Interviewer: The target is a type II toxin-antitoxin system VapC family toxin from Alphaproteobacteria.

Target: MTPFVDRLLPIFEAQFGRVATLTPEVSLKAGLLDWSHRDPFDRVLAASAIHYELPLVSADVTFDQLAEQKGWVARIW

Starting minibinder: MKELIEAFAELLGGISEERVKKIFKRMIEVAPGEDVEVLILPPKSSSSRYSVGEFLIFTVSKEEIEKALQ

Predicted structure:
């Protein structure tokens, strides 16, 4: 179990994943986002989801407050 | 076996395989094309190649997800 996960997880991440680049546009969007939630990290995450037009995988239902924002796709959990 | 489901569960911090299956079904529902792309914040892991706090764009074909759900 543990040796399998140690071997598979890095390969899985390399094969299926890439870093979502934090751009100045994303940073500005996070600051201007019409959202009462103040956590700067969560605001950058939400802004990234909007910028890339990607669903966000998150257990945090607070992101559902963004459902009517332009560019917001979905929260998946 | 269901290696994709197990790996994705570990990527998200050891969430249940039942939760991963629900996530995968939703991915298929929302994706516009042959591939699913989603934004993830992976938790810390000793095996992860990504730094804490980096956002990951995860991309997989719907075909691979469907095979994992069989």
């Amino acid at each position: 179990m543990t040796p399998f996960v140690d071997r598979l997880l890095p390969i899985f991440e390399a094969q299926f994943g890439r870093v979502a680049t934090l751009t100045p546009e994303v940073s500005l969007k996070a600051g201007l986002l019409d959202w009462s939630h103040r956590d700067p990290f969560d605001r950058v995450l939400a802004a990234s989801a909007i910028h890339y037009e990607l669903p966000l995988v998150s257990a945090d239902v607070t992101f559902d407050q963004l459902a009517e924002q332009k560019g917001w796709v979905a929260r998946i959990w | 076996m269901k290696e994709l489901i197990e790996a994705f569960a570990e990527l998200l911090g050891g969430i249940s395989e039942e939760r991963v299956k629900k996530i995968f079904k939703r991915m298929i529902e929302v994706a516009p094309g042959e591939d699913v792309e989603v934004l993830i914040l992976p938790p810390k892991s000793s095996s992860s190649r990504y730094s804490v706090g980096e956002f990951l764009i995860f991309t997989v074909s719907k075909e691979e997800i469907e095979k994992a759900l069989q």

Designer: All structures and binding outcomes here are computed predictions, untested by experiment.

Interviewer: Binder I15 touches target W77, while binder M27 grazes target V57 and I76. Which binds more strongly, I15M+M27N or the start?

Designer: The start, by a wide predicted margin. Target W77 and I76 remain in contact, but polar asparagine may suit this hydrophobic patch poorly.

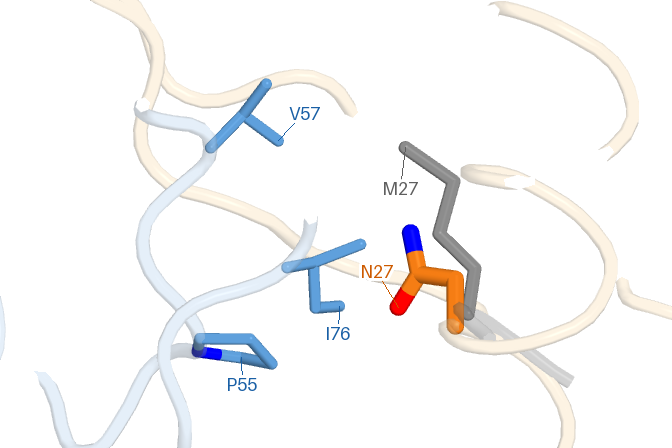
M27N near target P55, V57 and I76, with the old side chain gray, the new orange and target residues blue. Each close-up shows one of several predicted models, with close polar atoms joined by dashes; some don't hold up in repeat predictions, and the text doesn't count them.

Interviewer: Binder L4 meets target F12 and F16; binder E37 salt-bridges target R18. After L4Y+E37A, is binding more or less avid?

Designer: Neither, in the model. Tyrosine keeps both phenylalanine contacts and alanine loses the bridge, which may be dispensable.

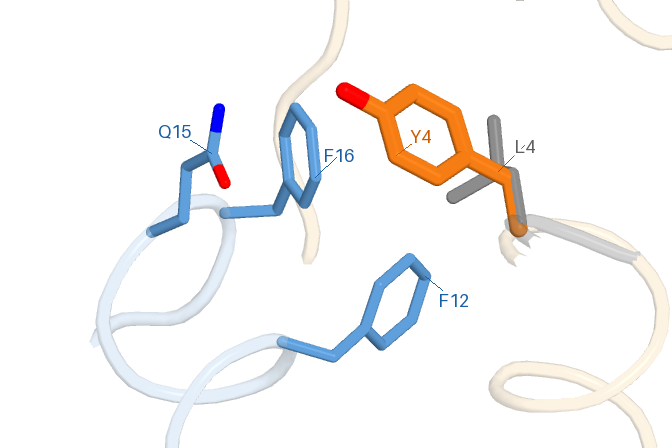
L4Y beside target F12, Q15 and F16.

Interviewer: Binder R19 hydrogen-bonds target W77's backbone; binder I57 rests against target R18, A20, Y52 and L54. Does R19H+I57V damage binding?

Designer: It does; predicted binding suffers. Histidine loses that hydrogen bond, and the shorter valine misses target A20 and Y52. Either could matter.

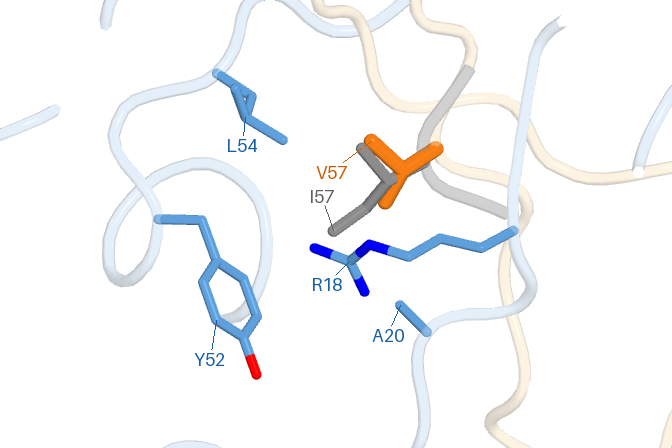
I57V among target R18, A20, Y52 and L54.

Interviewer: Binder L41 touches target F41, and binder E54 brushes target V19. Is L41W+E54F+I57E an upgrade?

Designer: No, a large predicted downgrade, with a shifted pose. The aromatics gain contacts, and glutamate salt-bridges target R18 but abandons the neighboring hydrophobic residues, a plausible cost.

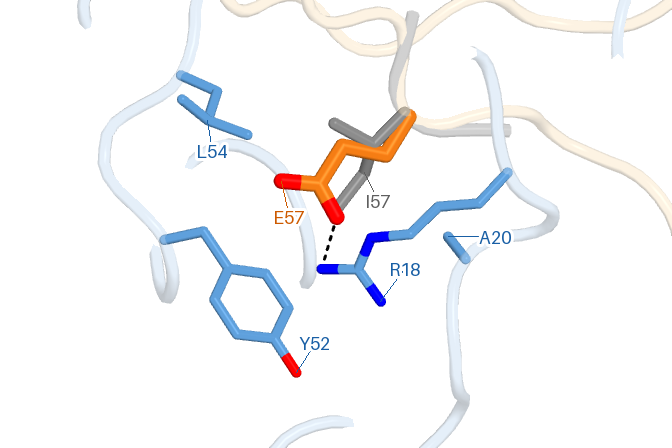
I57E among target R18, A20, Y52 and L54.

Interviewer: F8D+E10F+V38N replaces residues touching target F12, V5, and P55 with V57, respectively. Its effect?

Designer: Negative, and strongly so in the prediction. No reliable pose emerges, so lost hydrophobic packing is only a guess.

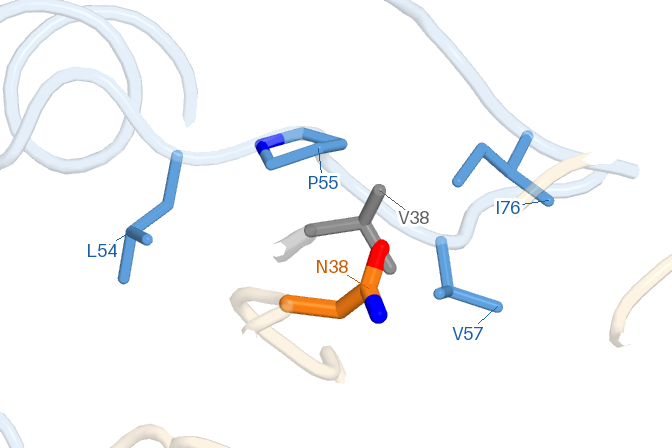
V38N near target L54, P55, V57 and I76.

Interviewer: I15W+E37F changes partners of target W77 and R18. Better or worse?

Designer: Far worse, as computed. The binder cannot be placed with confidence; perhaps the bulky rings fit badly.

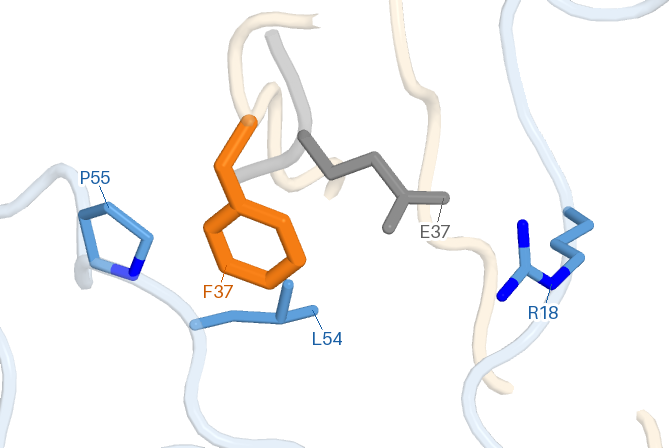
E37F laid onto the earlier pose, near target R18, L54 and P55.

Interviewer: Binder loop residue G53 skims target F41. How does G53F rank against the start?

Designer: They look equivalent in the model. The ring reaches target L22, F41 and V44, but hydrogen bonds lost elsewhere may offset that.

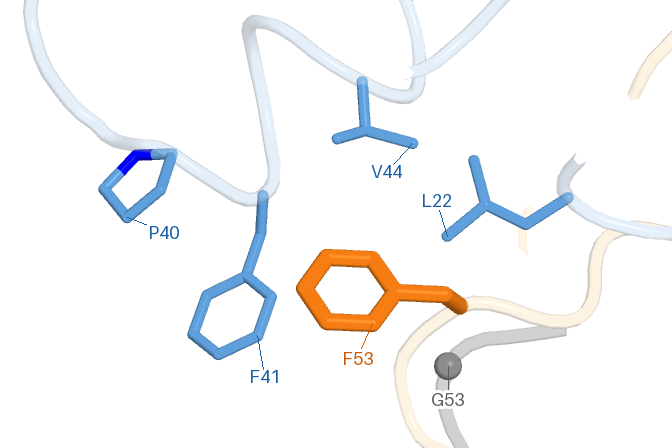
G53F near target L22, P40, F41 and V44, with the old binder laid onto the new pose.

Interviewer: A7, in the binder's first helix, touches target F12. Does A7E strengthen or weaken binding?

Designer: Predicted binding looks unchanged. Glutamate keeps that contact, suggesting room for a longer side chain.

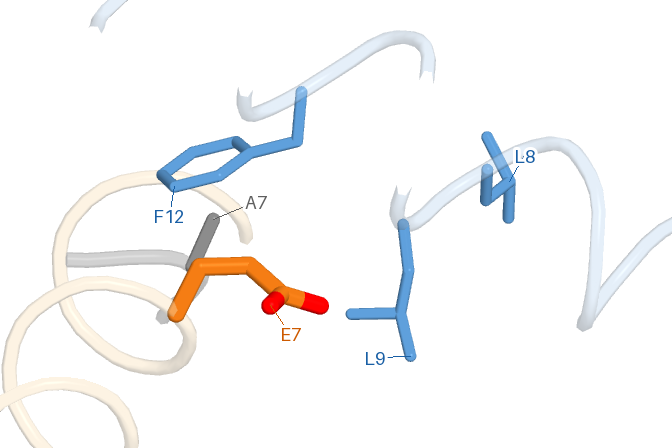
A7E beside target L8, L9 and F12.

Interviewer: Binder loop residue V52 has no consistent target contact. Does V52P damage binding?

Designer: It doesn't; predicted binding improves, making this the current lead. Proline makes no steady contact either, but binder L41 gains target L45, and binder R49 gains target P10. Proline may stiffen the loop helpfully.

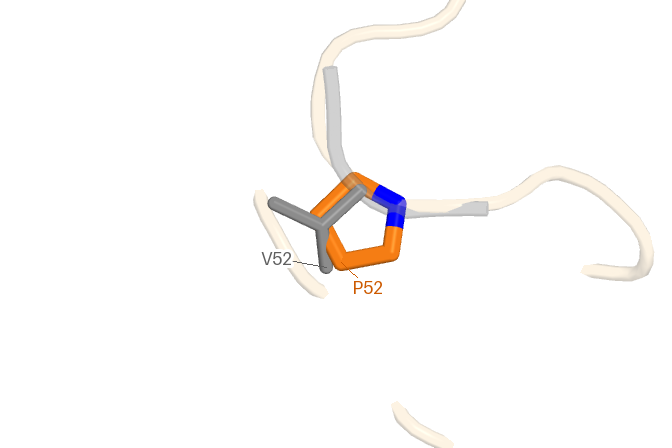
V52P, with no target residue close enough to draw.

Interviewer: Binder I23 lies against target V57, I76 and W77. Is I23F+I57Q, which also changes the isoleucine beside target R18, an upgrade?

Designer: No, a steep predicted downgrade. Phenylalanine misses target V57, while glutamine keeps its backbone bond but packs only against target L54. Both isoleucines may simply fit better.

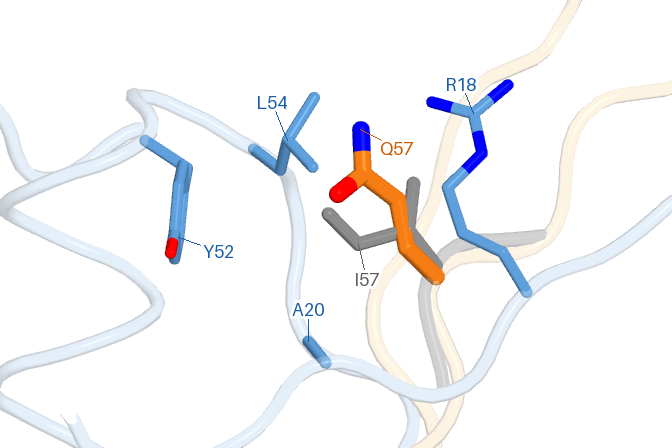
I57Q among target R18, A20, Y52 and L54.

Interviewer: Binder R49 contacts target P10, E13 and A14; binder F58 meets target F12 and F16. What's the effect of R49H+F58N?

Designer: Sharply negative, the model says. Histidine touches target L9 instead, and asparagine loses target F16, possibly weakening an aromatic cluster.

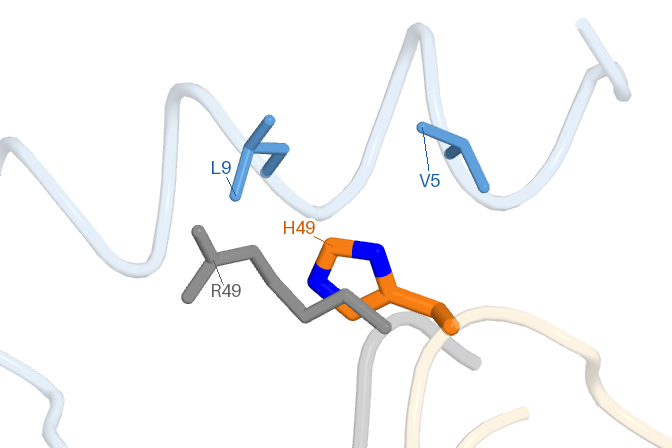
R49H near target V5 and L9, with the old binder laid onto the new pose.

Interviewer: Binder I15, L41 and S48 contact target W77, L45 and E13, respectively. Is I15V+L41R+S48K better or worse?

Designer: Better, by prediction, and all three join the current lead. Valine retains target W77, arginine salt-bridges target D42, and lysine makes no lasting contact. The charge pairing may help, though no swap is isolated.

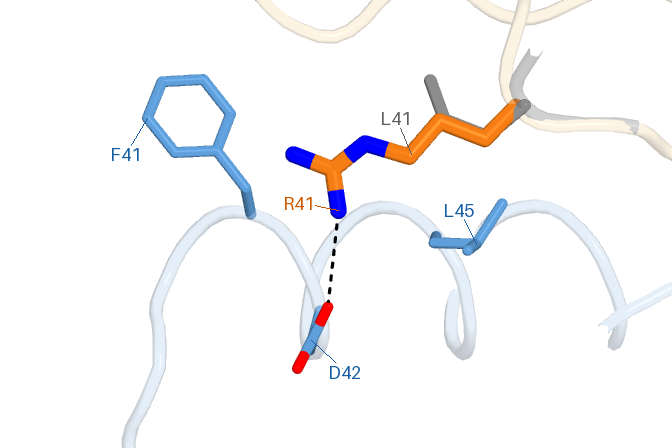
L41R beside target F41, D42 and L45.

Interviewer: E10A+I40M+L56A replaces partners of target V5 and L9, V57, and G17, respectively. Which binds more strongly, this or the current lead?

Designer: Neither, as modelled. Packing thins at all three positions, perhaps balanced by binder S47 hydrogen-bonding target E13.

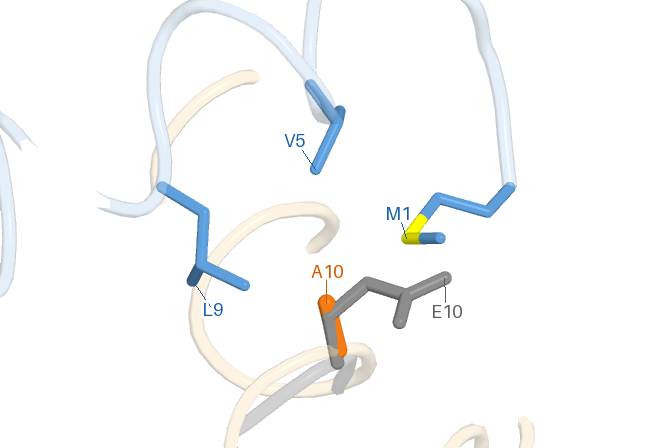
E10A near target M1, V5 and L9.

Interviewer: Binder I40 touches target V57, and binder G53 skims the patch around target F41. After I40M+G53F, is binding more or less avid?

Designer: Apparently neither, in the prediction. Methionine makes only glancing contact, while phenylalanine covers target L22, P40, F41 and V44. Covering that patch again seems to add little.

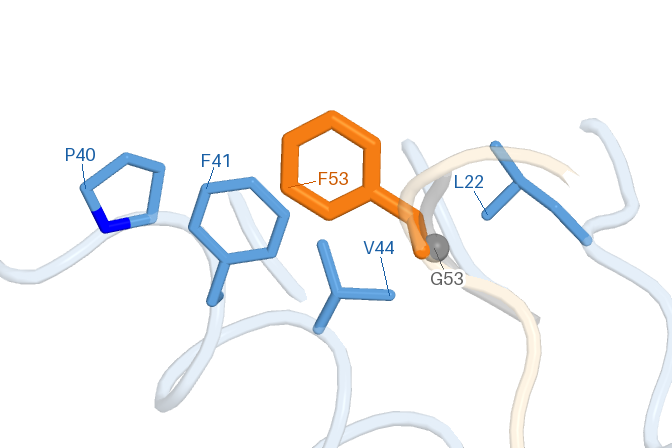
G53F against target L22, P40, F41 and V44.

Interviewer: Binder R41 salt-bridges target D42, and binder S46 hydrogen-bonds target E13. Does R41K+S46E do damage?

Designer: It doesn't; predicted binding holds. Lysine lies against target F41 and L45, and glutamate against target L9, so neither polar interaction seems essential.

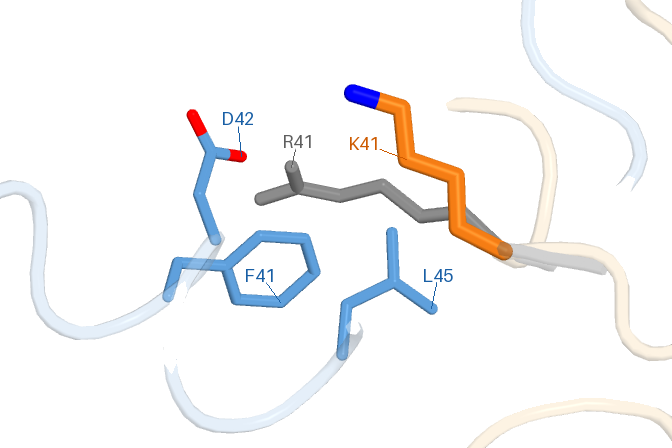
R41K beside target F41, D42 and L45.

Interviewer: Binder E10 touches target V5 and L9; binder F55 and I57 cover target V44, L45, S48, R18, A20 and L54. Is E10P+F55M+I57Y an upgrade?

Designer: No, a major predicted downgrade. The pose shifts and proline loses contact, although both strand residues keep their backbone bonds. Proline may distort the first helix, or tyrosine may be too bulky.

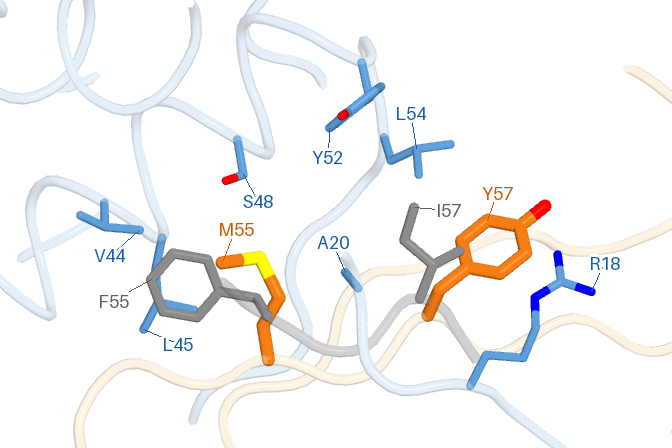
F55M+I57Y near target R18, A20, V44, L45, S48, Y52 and L54.

Interviewer: Binder A7 touches target F12, and binder R49 hydrogen-bonds the target backbone at E13 and G17. The effect of A7R+R49Y?

Designer: Positive, as predicted, so both join the current lead. Arginine keeps target F12, tyrosine meets target P10, and binder L11 regains target F12. Aromatic rings pack well against proline, but either swap could be responsible.

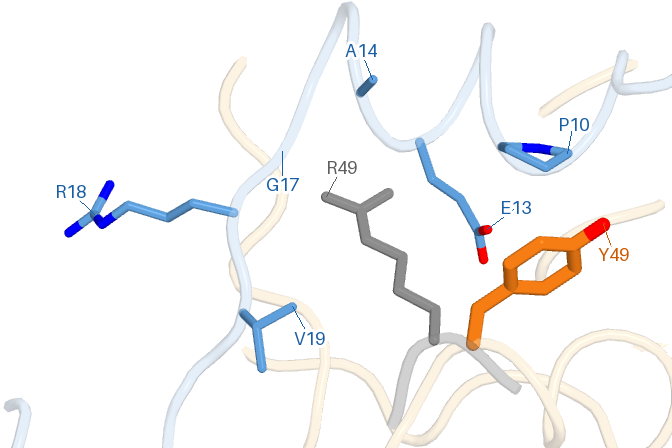
R49Y near target P10, E13, A14 and G17.

Interviewer: Binder strand residue L56 touches target E13 and G17. Does L56F leave binding better or worse?

Designer: Neither; predicted binding is about equal, so leucine stays. The ring also reaches target R18, apparently to little benefit.

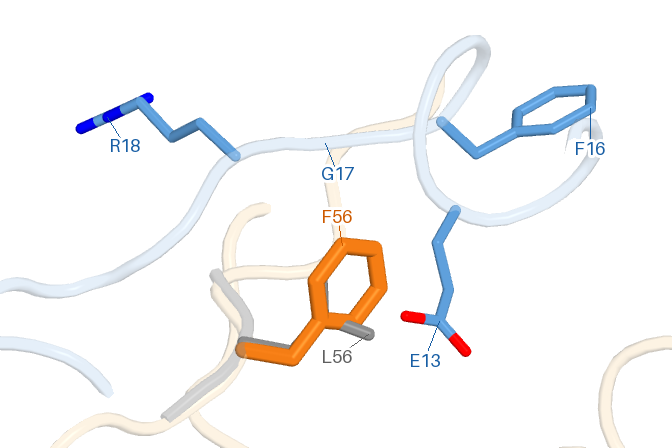
L56F beside target E13, F16, G17 and R18.

Interviewer: Which design is best overall?

Designer: The one carrying A7R+I15V+L41R+S48K+R49Y+V52P, predicted to bind far better than the start, with a confidently modelled interface.

Its sequence: MKELIERFAELLGGVSEERVKKIFKRMIEVAPGEDVEVLIRPPKSSSKYYSPGEFLIFTVSKEEIEKALQ

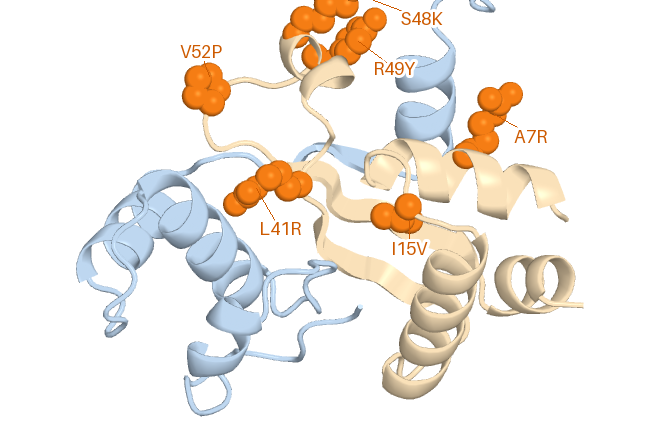
The final complex, with the target pale blue, the binder pale orange and side chains changed from the start as orange spheres.

Interviewer: What does this target want from a binder?

Designer: The predictions favor backbone pairing backed by well-fitted hydrophobic side chains. Binder L39 hydrogen-bonds target P55 and V57, while binder F55, I57 and T59 pair with target A20, R18 and F16. Binder L4, L11 and F58 cover the target's F12 and F16 patch, and binder V15, R19 and I23 surround target W77.

On the binder, they favor isoleucine at 57, a compact aliphatic residue at 15 and proline at 52, the only improvement traced to a single swap. Arginine at 7 and 41 and tyrosine at 49 belong to favorable combinations, whereas extra aromatic bulk at 53 or 56 brings no clear gain.

They disfavor polar replacements at hydrophobic binder positions 8, 27, 38, 57 and 58, bulky rings at 15, 23 and 57, and proline in the first helix. Those warnings all come from combined swaps, so individual blame remains uncertain.